Shaping a Minibinder for a YbaB/EbfC Family Protein

An arginine projects from a leucine-rich helix of the target, a YbaB/EbfC family DNA-binding protein from Nocardiaceae, and meets both helices of a 66-residue minibinder. All structures here, and every rise or fall in binding, come from computation and have not been checked by experiment.

Target: MTHARTTELDALVGRVQHRLDILRETHEQLDRIRFRVTSPDNLVTVVADGSGAMVELELAENLRSVSARRLSSTIATVAADAALAALDQREAILQSLQASLTDS

Starting binder: ETLLERMRRIARNATDLVEHQWRVYETMARSLRAARGDGIDLEEARRRADELFDELARRLAAERAA

This arginine, Arg19, contacts the binder's Tyr25, Asp50 and Phe53. Each design below mutates the baseline, the best binder so far, beginning with the starting sequence.

Design 1. Phe53Val shrinks a ring on the binder's second helix that rests against target Arg19, Leu101 and Ser104. The mutation is predicted to diminish binding sharply. No reliable complex emerges, but valine alone probably cannot fill the space the ring leaves.

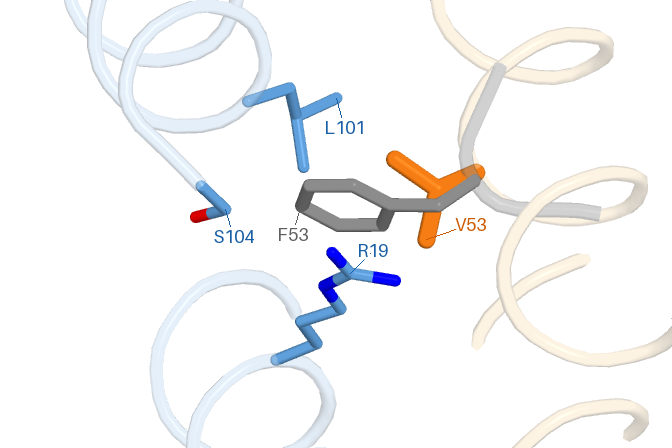
Phe53Val, with the old side chain gray, the new one orange, and target Arg19, Leu101 and Ser104 blue. Dashes in these pictures mark polar contacts in a single prediction; the discussion ignores those that don't recur across predictions.

Design 2. Ile40Gln alters a loop residue whose backbone hydrogen-bonds to target Arg5. Predicted binding diminishes, and the binder's placement becomes uncertain. Glutamine offers the same backbone groups, so isoleucine may help by holding the loop in shape.

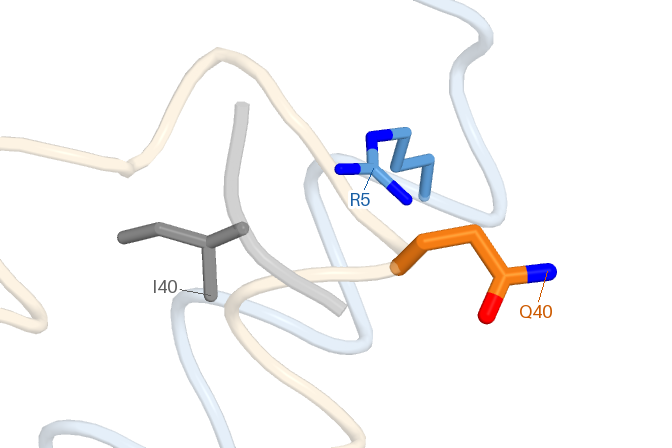
Ile40Gln, overlaid on the earlier pose, beside target Arg5.

Design 3. Phe53Leu puts an aliphatic side chain where the ring meets target Arg19, Leu101 and Ser104. Binding is expected to diminish, though less than with valine, and the starting sequence remains the baseline. Without a dependable structure, the trend only suggests that this region needs bulk.

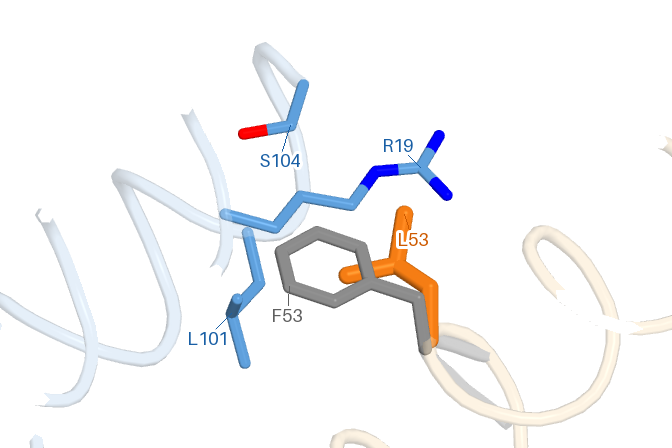
Phe53Leu with target Arg19, Leu101 and Ser104.

Design 4. Trp22Ile replaces a large ring on the first helix that lies across target Leu20, Arg24 and His27. This is predicted to boost binding greatly and becomes the baseline. Isoleucine keeps those partners and adds target Leu23, while binder Tyr25 and Glu26 both reach target Leu20. A backbone hydrogen bond to target Gln98 is lost, but the smaller residue apparently lets the helices settle together.

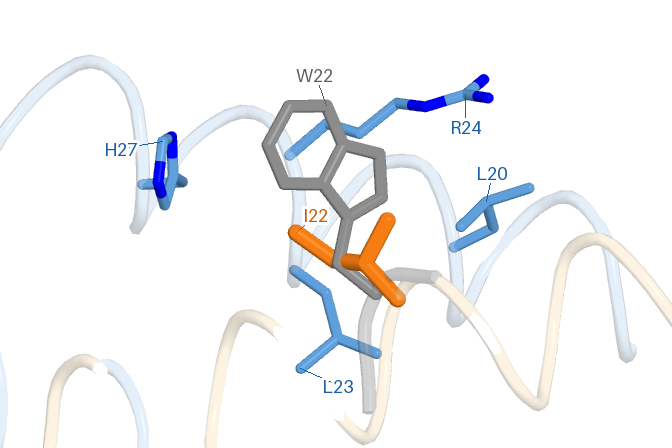
Trp22Ile among target Leu20, Leu23, Arg24 and His27.

Design 5. Ile22Val trims one carbon from the side chain touching target Leu20, Leu23, Arg24 and His27. Modelled binding diminishes, so isoleucine stays. Valine loses Leu20 and His27, suggesting that it underfills a site that tryptophan crowds.

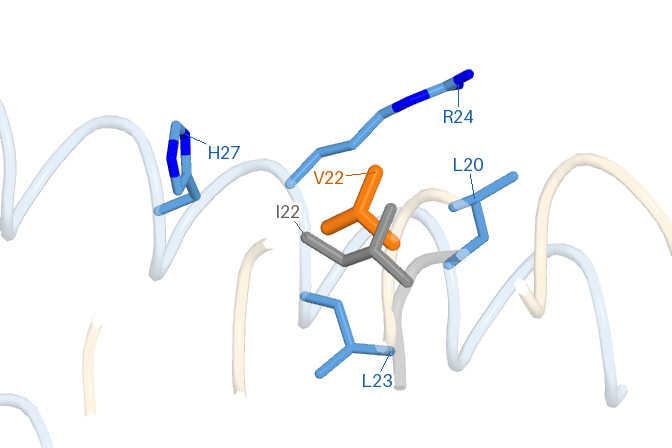
Ile22Val among target Leu20, Leu23, Arg24 and His27.

Design 6. Ala29Phe enlarges a first-helix residue that only grazes target Val16. Predicted binding is essentially unchanged, and the baseline stands. The ring covers target Val13, Val16 and Gln17, but losses elsewhere, including binder Arg33's hydrogen bond to Gln17, may cancel the gain.

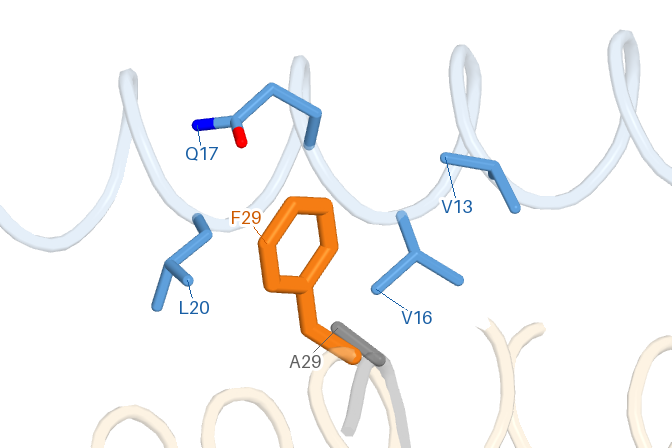
Ala29Phe facing target Val13, Val16, Gln17 and Leu20.

Design 7. Thr15Asp puts a charge on a first-helix residue hydrogen-bonded to target Arg90. Computed binding holds level, and threonine is retained. Aspartate forms a salt bridge with Arg90, perhaps worth little more than the bond it replaces once the cost of shedding water is paid.

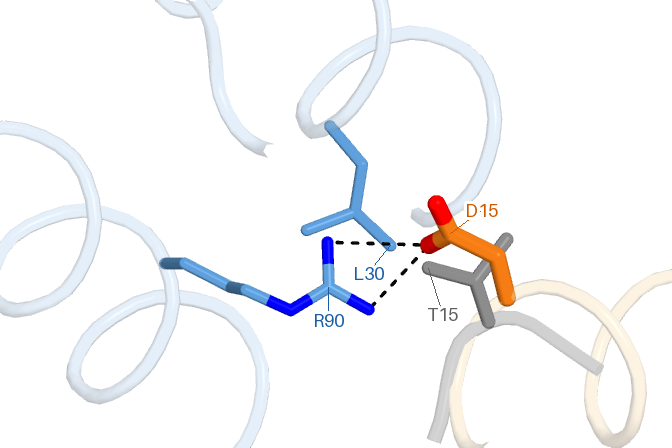
Thr15Asp near target Leu30 and Arg90.

Design 8. Asp50Trp exchanges the second helix's salt bridge to target Arg19 for a bulky ring. Binding is predicted to diminish severely, and aspartate stays. No trustworthy pose results, so lost charge pairing and crowding are both plausible causes.

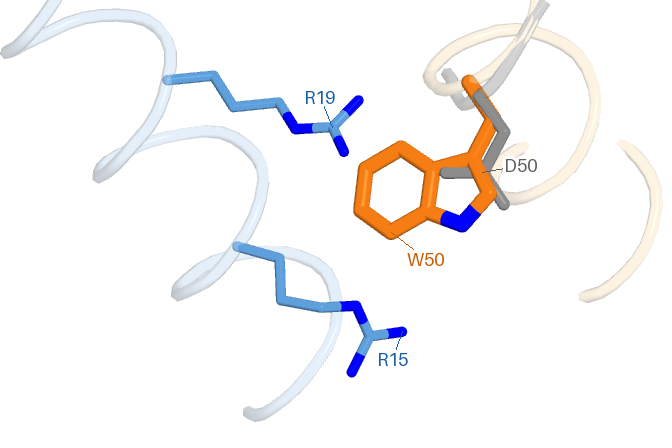
Asp50Trp beside target Arg15 and Arg19.

Design 9. Ala29Leu extends the alanine that brushes target Val16. The mutation boosts predicted binding and is carried forward. Leucine nestles against target Val13 and Val16 without costing binder Arg33 its hydrogen bond, which may explain its advantage over phenylalanine.

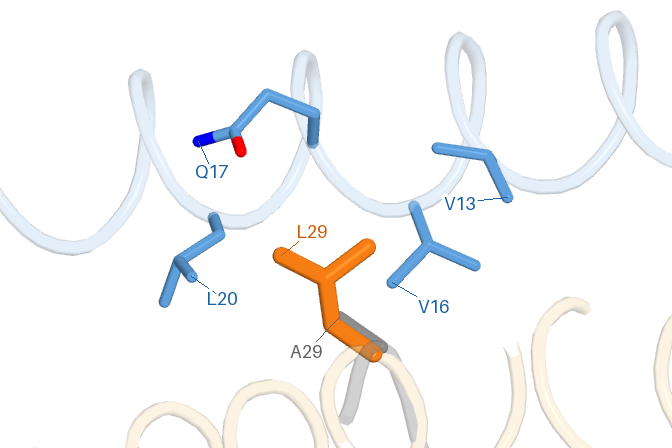
Ala29Leu facing target Val13, Val16, Gln17 and Leu20.

Design 10. Leu32Glu introduces an acid late in the first helix, where leucine contacts target Leu9, Leu12 and Val13. Predicted binding diminishes steeply, and the mutation is dropped. The complex cannot be modelled with confidence, but burying a charge among these hydrocarbon side chains is probably costly.

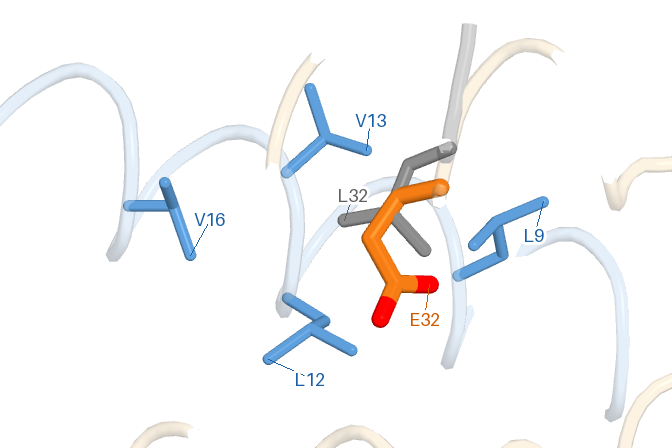
Leu32Glu with target Leu9, Leu12, Val13 and Val16.

Design 11. Leu32Met offers the same target patch a flexible, nonpolar side chain. It is expected to diminish binding, leaving leucine in place. Methionine trades target Leu9 for Val16, and binder Gly37 loses its backbone hydrogen bond to target Arg5. Shape seems to matter alongside hydrophobicity.

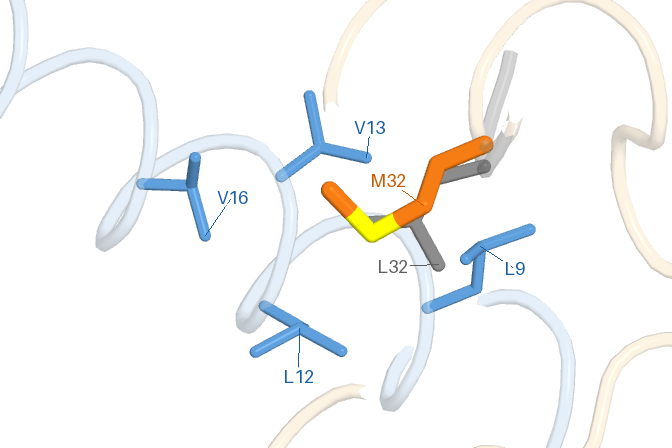
Leu32Met with target Leu9, Leu12, Val13 and Val16.

Design 12. Ile22Glu/Leu29Ala/Phe53Leu/Arg64Ala changes residues that pack around target Leu20, Val13 and Leu101, respectively, and one that salt-bridges target Glu91. Together they are predicted to diminish binding greatly, and none is kept. No clear pose emerges. Reduced nonpolar packing fits the earlier results at binder positions 29 and 53, but each mutation's share is unknown.

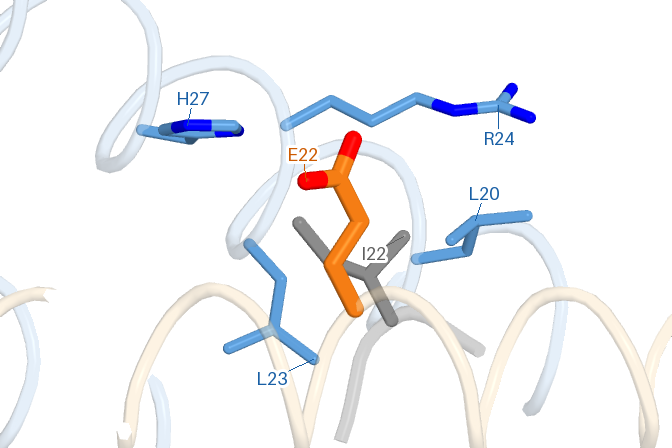
Ile22Glu among target Leu20, Leu23, Arg24 and His27.

Design 13. Met7Leu/Val18Ser/Ala61Gln/Arg64His spans both helices. Binder Met7 lies against target Leu84 and Leu87, and Arg64 engages target Glu91, Gln95 and Gln98, while binder Val18 and Ala61 make only glancing contact. Computed binding diminishes sharply, so the baseline stands. With no reliable structure, the cause cannot be assigned.

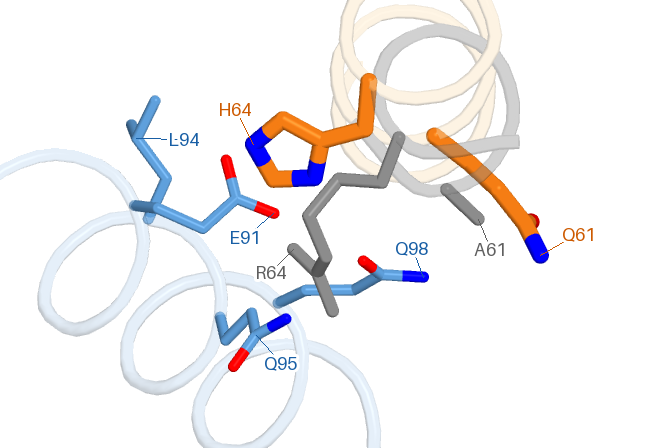
Arg64His and Ala61Gln near target Glu91, Leu94, Gln95 and Gln98.

Design 14. Ala14Glu lengthens a first-helix residue touching target Leu94. A boost in binding is predicted, making this the baseline. Glutamate keeps that contact and forms a salt bridge with target Arg90, which seemingly outweighs repulsion from target Glu91. Binder Asp50 also gains a bridge to target Arg15.

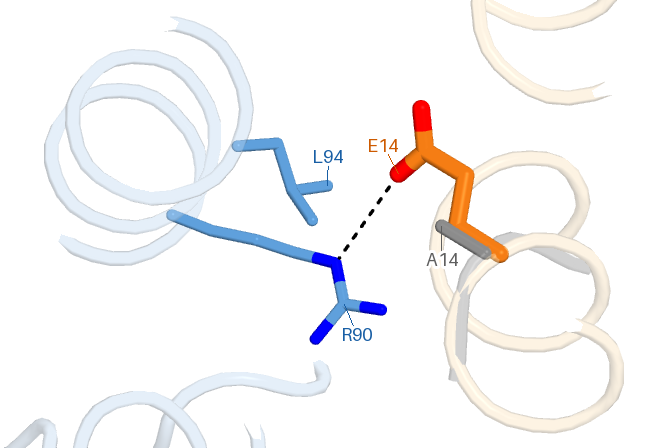
Ala14Glu beside target Arg90 and Leu94.

Design 15. Thr15Asp/Arg46Glu/Phe53Val/Ala57Leu changes both charge and packing. The threonine hydrogen-bonds to target Arg90, the arginine lies against target Leu12 and the like-charged Arg15, and the phenylalanine and alanine both touch target Leu101. The set is predicted to boost binding, and all four mutations are carried forward. Binder Asp15 and Glu46 form salt bridges with target Arg90 and Arg15, respectively. Binder Val53 contacts target Arg19 and Leu101, while binder Leu57 covers target Gln98 and Leu101. Turning repulsion into attraction may help, and leucine may restore the bulk that valine lacks, but neither effect is isolated.

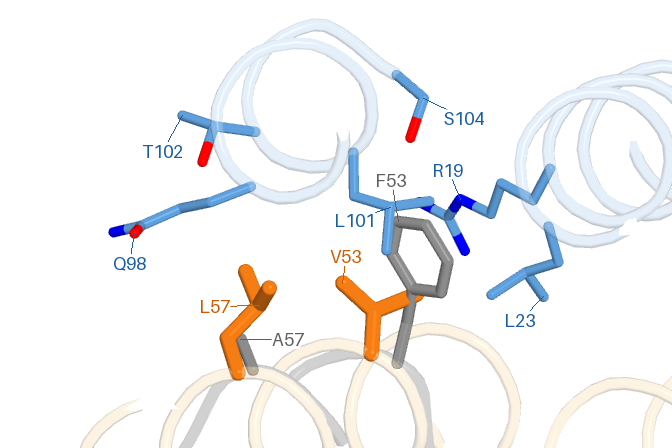
Phe53Val and Ala57Leu with target Arg19, Gln98, Leu101 and their neighbors.

Design 16. Arg33Val replaces the first-helix side chain that hydrogen-bonds to target Gln17. Expected binding scarcely moves, and arginine stays. Valine makes no lasting target contact, implying that the bond contributes little.

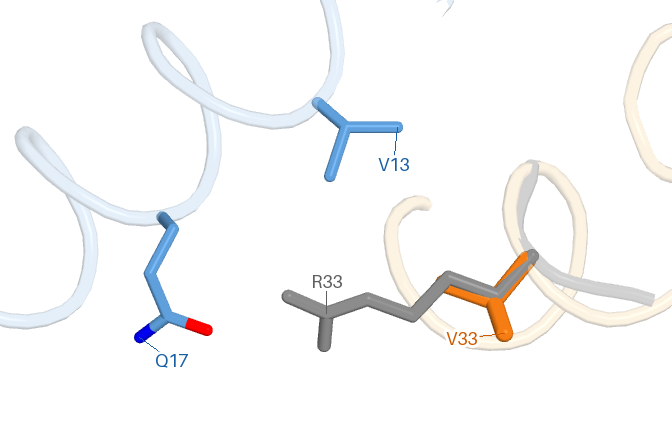
Arg33Val near target Val13 and Gln17.

Design 17. Arg8Gly removes a side chain that hydrogen-bonds to the backbone of Gly52 in a target loop. No clear change in binding is predicted, and the baseline holds. Glycine only skims target Ser51, but binder Ala11 now rests against it, possibly offsetting lost packing at target Ala83 and Leu84.

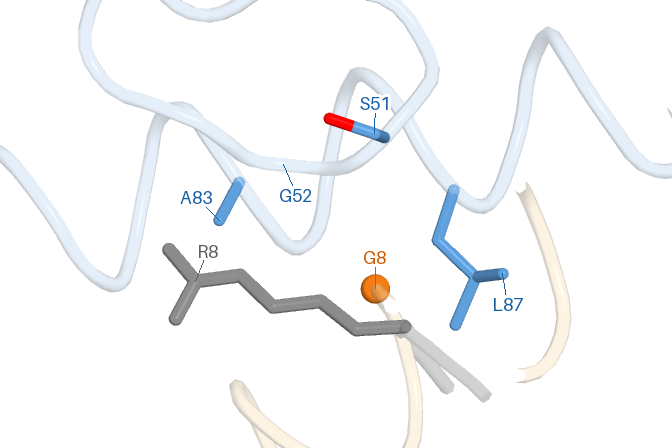
Arg8Gly with target Ser51, Gly52, Ala83 and Leu87.

Design 18. Glu43Ile replaces a second-helix acid that hardly reaches target Glu8. Modelled binding stays about the same, and the mutation is not kept. Isoleucine finds no steady partner, so the position probably lies outside the working interface.

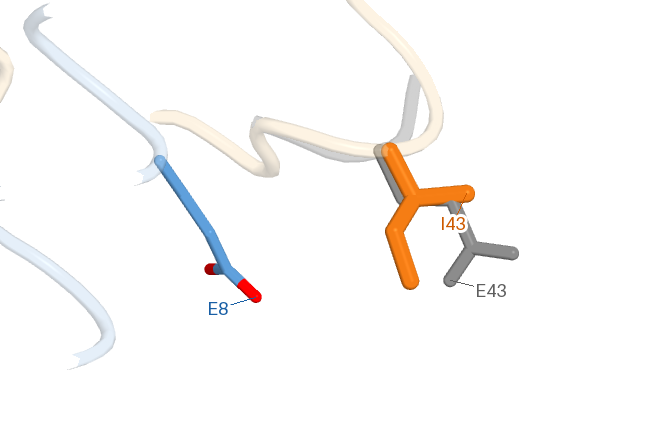
Glu43Ile near target Glu8.

Design 15 ranks best overall, with predicted binding far above that of the starting sequence. It carries Ala14Glu/Thr15Asp/Trp22Ile/Ala29Leu/Arg46Glu/Phe53Val/Ala57Leu.

Final binder: ETLLERMRRIARNEDDLVEHQIRVYETMLRSLRAARGDGIDLEEAERRADELVDELLRRLAAERAA

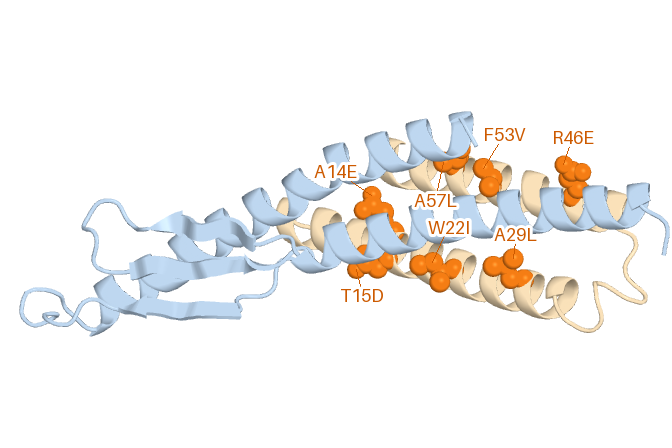
The final complex, with the target pale blue, the binder pale orange and the mutated side chains as orange spheres.

The predictions favor medium-sized, branched hydrophobic residues along the target's stripe from Leu9 to Leu23: isoleucine at binder position 22 and leucine at 29 and 32. They also favor acids opposite the target's arginines, with binder Asp50 facing Arg19, binder Glu14 facing Arg90 and, less certainly, binder Glu46 facing Arg15. Near target Leu101 they prefer nonpolar bulk, supplied by binder Phe53 or, in the combination tested, Val53 with Leu57. In the binder's loop, Ile40 is preferred to glutamine.

Binder positions 8, 15, 33 and 43 tolerate the substitutions tried. The predictions argue against a charge or methionine at 32, tryptophan at 50, a side chain too large or too small at 22, and shrinking 53 on its own.